A phenylalanine at the end of a helix lay at the heart of the site on the target, a thioesterase domain-containing protein from Mortierellaceae, where both helices of a 67-residue minibinder converged. Nothing was measured experimentally: all structures and all effects on binding were computed.

Target sequence: MGTRVDGLGAGVCYENDETPPEETVTPTSLHPLQTFLRIHHGSSTCRNRGAHFLHAKVVDADEDGAVFEYTVQPEDRNFTNNFHGGAIAALIDNLSTAAMFTRERKHFLMGGVSTDLHVTYVGASTVGDVLLVECRATKVGAGLANLSTTIRDKKSGRVIATSTHTKFNTDSRYAPGSRL

Starting binder sequence: MIELSPEQREAQREFHAARRRLYAADEEDRRAAGISPSFRQRLSERQFPLFDEVLDAMLYFNYLGNN

Folding the sequences together gives this model.
Amino acid sequence: MGTRVDGLGAGVCYENDETPPEETVTPTSLHPLQTFLRIHHGSSTCRNRGAHFLHAKVVDADEDGAVFEYTVQPEDRNFTNNFHGGAIAALIDNLSTAAMFTRERKHFLMGGVSTDLHVTYVGASTVGDVLLVECRATKVGAGLANLSTTIRDKKSGRVIATSTHTKFNTDSRYAPGSRL
Amino acid sequence: MIELSPEQREAQREFHAARRRLYAADEEDRRAAGISPSFRQRLSERQFPLFDEVLDAMLYFNYLGNN
Repeated sequence: MGTRVDGLGAGVCYENDETPPEETVTPTSLHPLQTFLRIHHGSSTCRNRGAHFLHAKVVDADEDGAVFEYTVQPEDRNFTNNFHGGAIAALIDNLSTAAMFTRERKHFLMGGVSTDLHVTYVGASTVGDVLLVECRATKVGAGLANLSTTIRDKKSGRVIATSTHTKFNTDSRYAPGSRL
Repeated sequence: MIELSPEQREAQREFHAARRRLYAADEEDRRAAGISPSFRQRLSERQFPLFDEVLDAMLYFNYLGNN
């Protein structure tokens, strides 16, 4: 059974505890993603590429985009204590995808898959910095979606990163009943 | 054709349900304000927490194996 693997902040990557965690967690007290991160944080962080989005909150949105507030977490830092470029890319990947769903669409019902994620790293940020992540669904077609993101430091307005993200629609790969 | 496991199917249903709640609220708010369904508009204050639910459900569905 997995000790916390821990020690490294990385933990065990899989749940090995046969205690039924869903029996001990009420839906109203913990969101499923929070439950997932709690369990896997005790096991391993190496498989939690999306853990950063748990600390994101929407602060503005319209039919074609959203702005999220994200506070740089200790887990995000590289060896120089800056927001790691890979963690920035993971944050952009997840939040820009969510920005497609501020309004109902005929396509991308299953979220799609990325074909390109291009990130330009412009400025540094560090643990505790509050960032505004503005994501736009520039175009969402039947086959491809084009998304853009600009990340700014909330206090100074300085640009931290910019991104373009192209997704491919995978709805047709699923049985019709699964898409609803 | 991809077949979802029972857990993935439930997560997909929750992702769909969260989106339906947001879109129903948007339709209701537009109707109450007399705004055309085709007119682009900022989400209302009550829609922000519904969109948070969409984000969370999407992320959980993606976690379960949308790779």

That phenylalanine, target Phe101, met Phe15, Arg19 and Tyr23 of the binder's first helix. The second helix covered a neighbouring hydrophobic surface, the connecting loop ran beside the target's acidic Asp60–Asp64 segment, and the binder's N-terminus lay along the target's C-terminal tail.

D56Y, in the second helix, was predicted to improve binding. Binder Asp56 had made no lasting contact, whereas the tyrosine rested against target Leu33 and Leu54 and hydrogen-bonded to the backbone of target Ala56. An aromatic ring with a polar tip plausibly suited this mixture of leucines and exposed backbone. The variant became the parent sequence, the basis for further mutation and comparison.

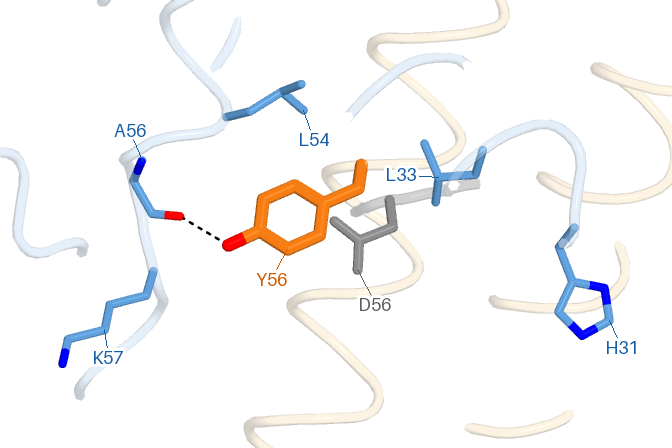
D56Y near target Leu33, Leu54 and Ala56, with the old side chain in gray, the new one in orange and target residues in blue. Dashes in these pictures mark polar contacts in a single prediction; only those that persist from model to model count as bonds in the text.

The double mutation D52G/F61K was predicted to be strongly deleterious and was discarded. In the parent sequence, binder Asp52 had touched target Lys57 and bonded to the Val58 backbone, while binder Phe61 lay against target Met110. The variant could not be placed reliably on the target. Glycine may have destabilised the second helix, and lysine may have been a poor partner for methionine, but their effects could not be separated.

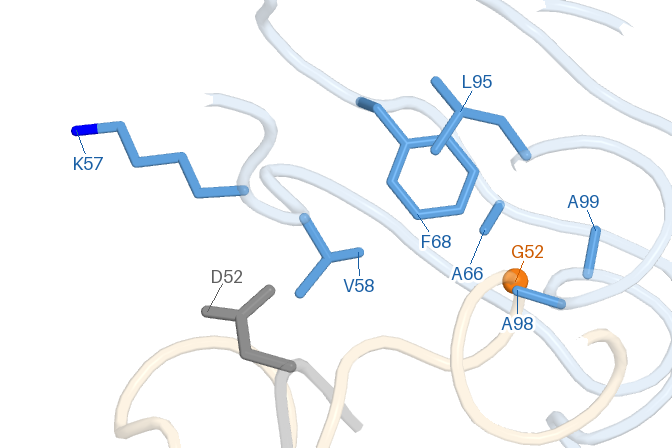
D52G, with the variant laid onto the parent's pose, near target Lys57, Val58 and Phe68.

With H16T, in the first helix, predicted affinity increased, and the mutation was kept. Threonine preserved the histidine's packing against target Leu180, although the hydrogen bond to that residue's backbone was absent, as was the bond from binder Gln12 to target Ser178. These contacts did not account for the gain.

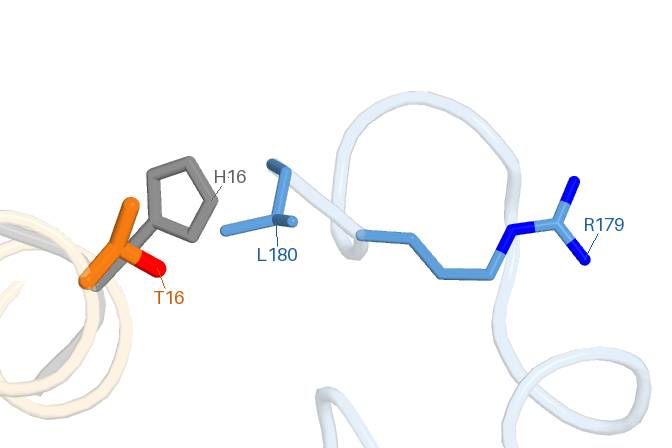
H16T beside target Arg179 and Leu180.

F48L/D52Q came out ahead in the prediction. Binder Phe48 had covered target Val58, Val59 and Asp60, whereas the smaller leucine sat against Asp60 and Ala61. Binder Gln52 retained the aspartate's bond to the target Val58 backbone and also reached that of Ala56, which binder Tyr56 released. A longer amide that both donates and accepts hydrogen bonds may have suited this strand better, although neither mutation was tested alone. Both entered the parent sequence.

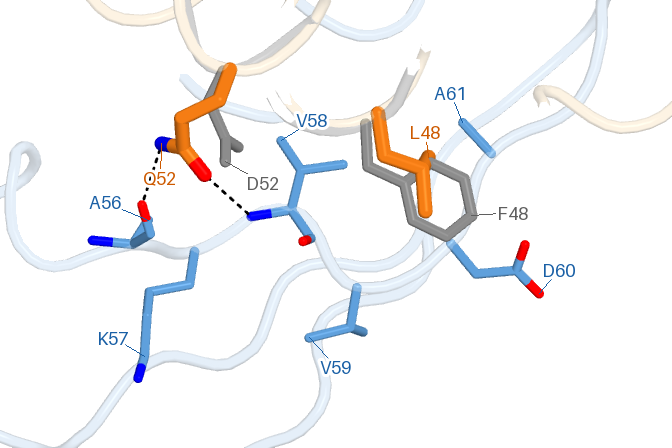
F48L/D52Q along the target strand from Ala56 to Ala61.

The reversion Y56D was predicted to be neutral, and tyrosine stayed. In this background, either side chain lay against target Leu37 and Leu54. The ring's earlier advantage thus seemed to depend on context, perhaps because binder Gln52 now supplied the bond to target Ala56.

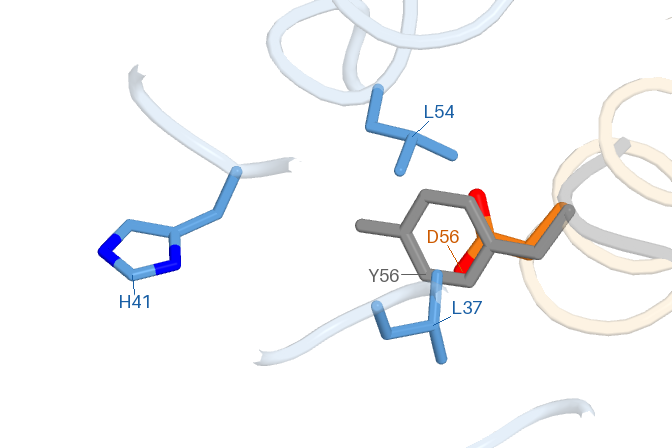
Y56D with target Leu37, His41 and Leu54.

M1P left predicted affinity essentially unchanged and was not adopted. The binder's N-terminal methionine had touched target Tyr174 and Ala175, while proline reached only Ala175. Binder Ile2 and Leu4 also lay against target Tyr174, which may have made the methionine's contribution dispensable.

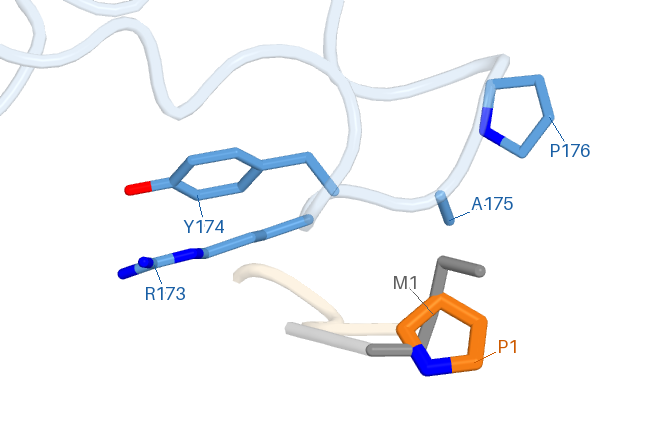
M1P beside target Arg173, Tyr174, Ala175 and Pro176.

In the connecting loop, F39V was predicted to be beneficial and was carried forward. Phenylalanine and valine each only grazed target Glu63, so the interface offered no explanation. An effect on the loop's own conformation was possible but remained conjecture.

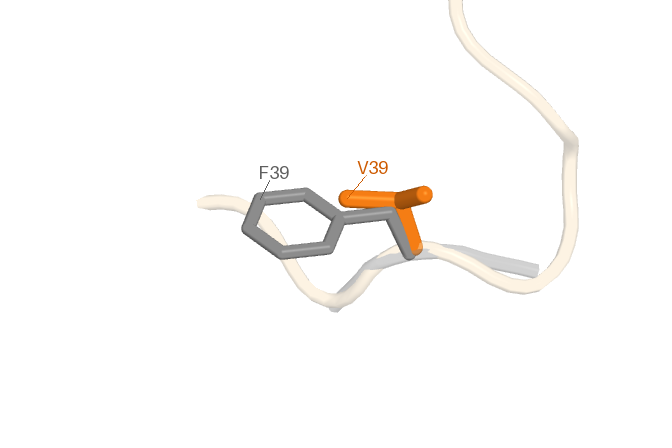
F39V, with no target residue near enough to be drawn.

The triple mutation E14M/L22Y/F51W was predicted to weaken binding and was set aside. Binder Met14 found target His31 and Leu33, where glutamate had had no stable partner, and binder Tyr22 kept the leucine's contact with target Thr102. Binder Phe51 had nestled among target Val58, Ala66, Phe68, Ala98, Phe101 and Thr102, but tryptophan lost touch with the alanines. The binder also shifted, separating its Arg19 from target Leu109 and breaking the salt bridge from its Arg30 to target Glu63. The indole may have been too bulky for the pocket, though the enlargement at position 22 could also have contributed.

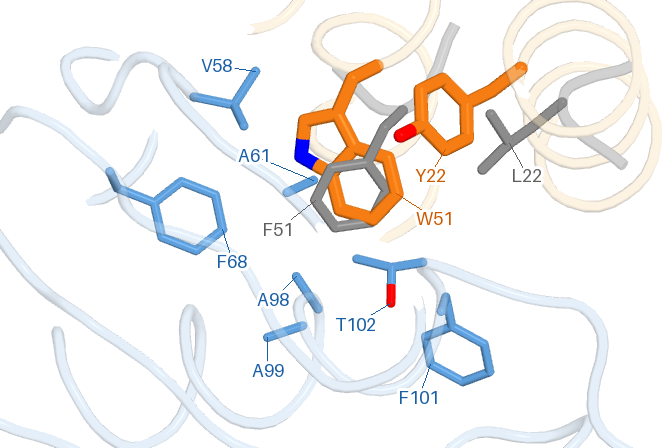
F51W and L22Y among target Val58, Phe68, Ala98, Phe101 and Thr102.

Y56D, repeated in the parent sequence that now carried Val39, was again neutral in the prediction. Tyrosine had contacted target Leu33 and Leu54 and bonded to the Leu54 backbone, whereas aspartate touched only Leu37. Binder Leu59 gained contact with target Leu54, possibly compensating for the missing ring. Tyrosine was retained.

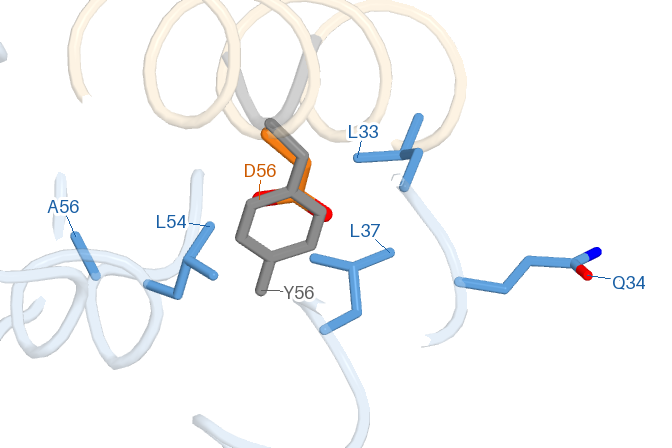
Y56D near target Leu33, Leu37, Leu54 and Ala56.

Predicted affinity decreased with R19Y, so arginine remained. Binder Arg19 had lain across target Phe101 and Leu109 and hydrogen-bonded to the Leu109 backbone. Tyrosine kept only the packing with Leu109, and binder Met58 also lost contact with target Phe101. Arginine probably fitted because its flexible stem could follow the nonpolar surface while its tip reached the backbone, a combination that a rigid ring would struggle to reproduce.

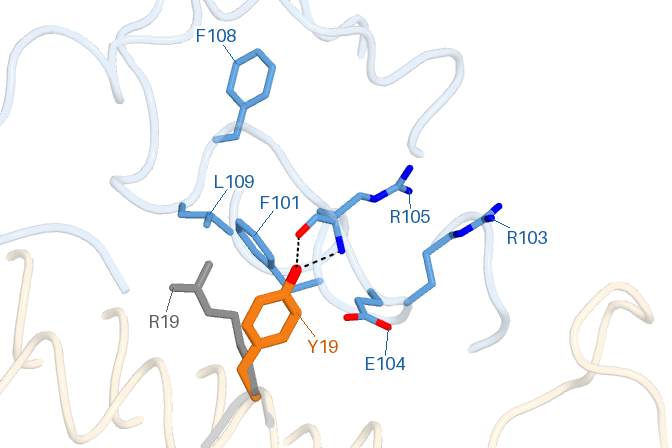
R19Y near target Phe101, Phe108 and Leu109.

T16I came out level with the parent sequence in the prediction and was not taken up. In the current parent, binder Thr16 both touched target Leu180 and bonded to its backbone. Isoleucine gave up that bond but extended to target Met110, while binder Ile2, Leu4 and Arg19 each lost some contact with the target. The added hydrophobic packing may have roughly offset these losses.

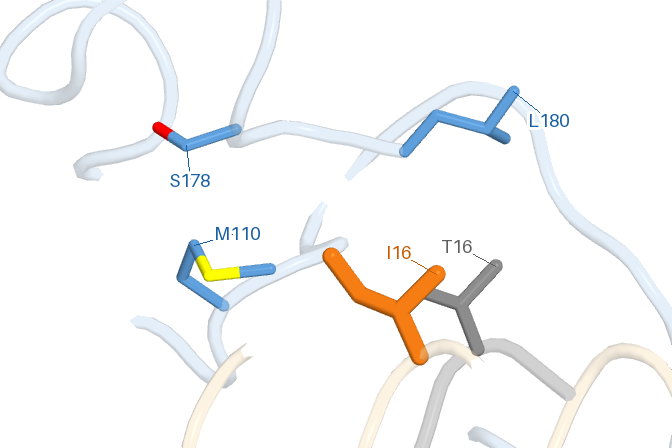
T16I with target Met110, Ser178 and Leu180.

Y56Q was predicted neither to improve nor to impair binding, and the parent sequence stood. Glutamine lay against target Leu37 and Leu54 without the tyrosine's Leu33 contact or backbone bond, and binder Leu59 again met target Leu54. Like the aspartate reversions, this suggested that position 56 no longer needed an aromatic side chain.

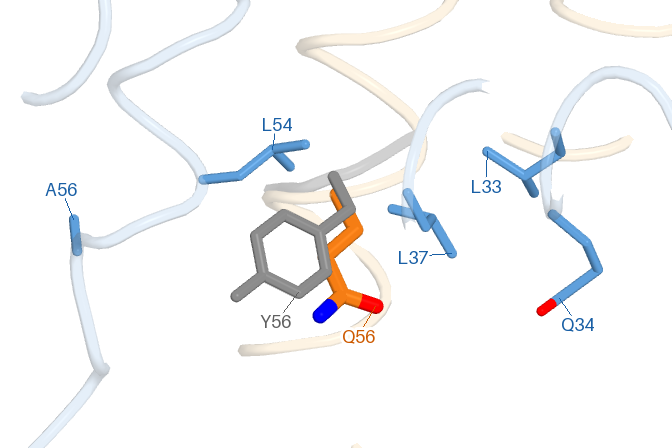
Y56Q near target Leu33, Leu37 and Leu54.

On its own, E14M had no appreciable effect on predicted affinity and was left out. Methionine reached target Pro32, whereas binder Glu14 had made no persistent contact, so an additional nonpolar contact was not necessarily an advantage. The result also pointed to L22Y, F51W or their combination as the likelier cause of the triple mutant's decline.

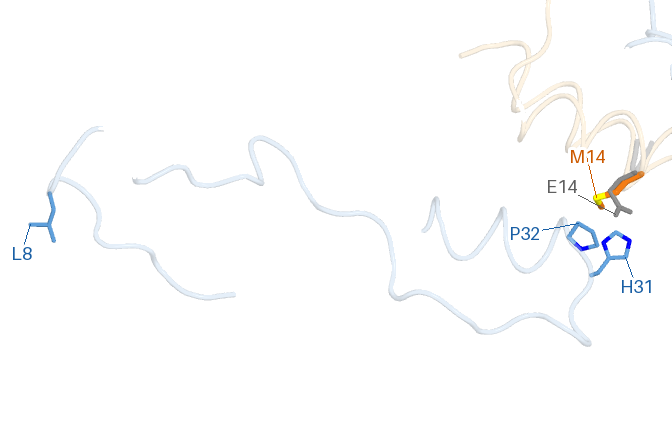
E14M beside target Leu8, His31 and Pro32.

M1P/D26Q/G65L was predicted to strengthen binding and became the parent sequence. Binder Gln26 hydrogen-bonded to the backbone of target Thr102, where aspartate had lacked a steady partner. Proline again kept only the contact with target Ala175, and binder Leu65, replacing an unengaged glycine, merely brushed target Tyr174. Elsewhere, binder Glu14 met target His31, binder Arg40 met target Arg103, and binder Gln41 paired backbone to backbone with target Glu63. Exchanging a negative charge for a hydrogen-bond donor near the acidic segment was a plausible source of the gain, but D26Q was never examined alone.

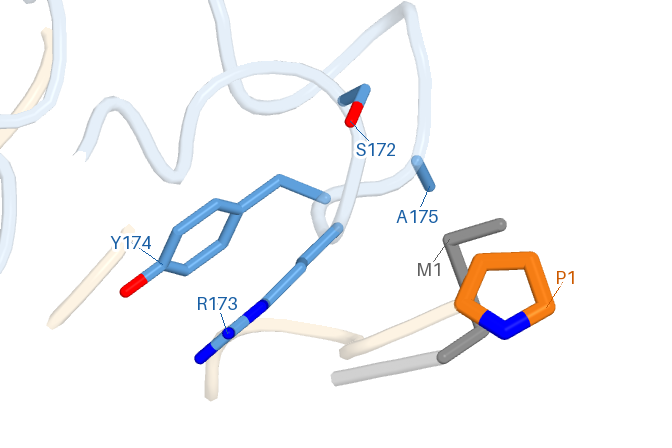
M1P alongside target Ser172, Arg173, Tyr174 and Ala175.

Y60W was predicted to be neutral, and tyrosine was kept. Both rings rested on target Pro32, Leu33 and Phe36. This helical surface apparently had room for the larger indole but offered it no new partner.

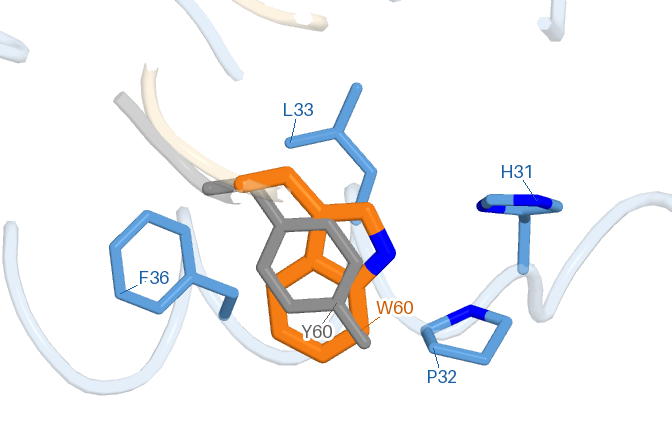
Y60W against target Pro32, Leu33 and Phe36.

The best design of the series carried M1P/H16T/D26Q/F39V/F48L/D52Q/D56Y/G65L. It came out far ahead of the starting binder in the prediction, and its interface was modelled with confidence.

Its sequence was: PIELSPEQREAQREFTAARRRLYAAQEEDRRAAGISPSVRQRLSERQLPLFQEVLYAMLYFNYLLNN

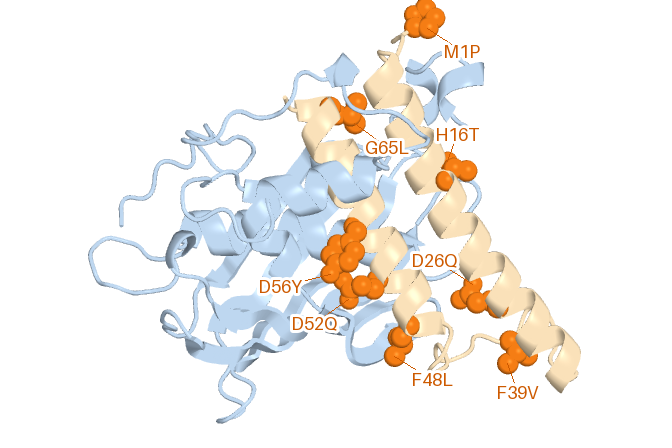
The whole final complex, with the target in pale blue, the binder in pale orange and the side chains that differ from the start as orange spheres.

Taken together, the predictions favoured a hydrophobic second helix, with binder Phe51 in the pocket bounded by target Val58, Phe68 and Phe101, and binder Leu55, Met58 and Leu59 on the adjoining surface. Around this core they favoured polar side chains able to reach the target's backbone: binder Arg19 to Leu109, Tyr23 to Phe101 and Arg103, Gln26 to Thr102, and Gln52 to Ala56 and Val58. Both glutamines arrived with other mutations, Gln52 alongside Leu48. Binder Arg30, Arg40 and Arg42 complemented target Glu63, Asp64 and Asp60, although these arginines, like several core residues, were never varied.

At the binder's periphery, the predictions preferred threonine or isoleucine at position 16 and valine at 39. They accepted either tyrosine or tryptophan at 60 and, in the later backgrounds, tyrosine, aspartate or glutamine at 56. They argued against replacing Arg19 with tyrosine, against enlarging positions 22 and 51 together, and most strongly against combining a glycine at helical position 52 with a lysine in place of Phe61.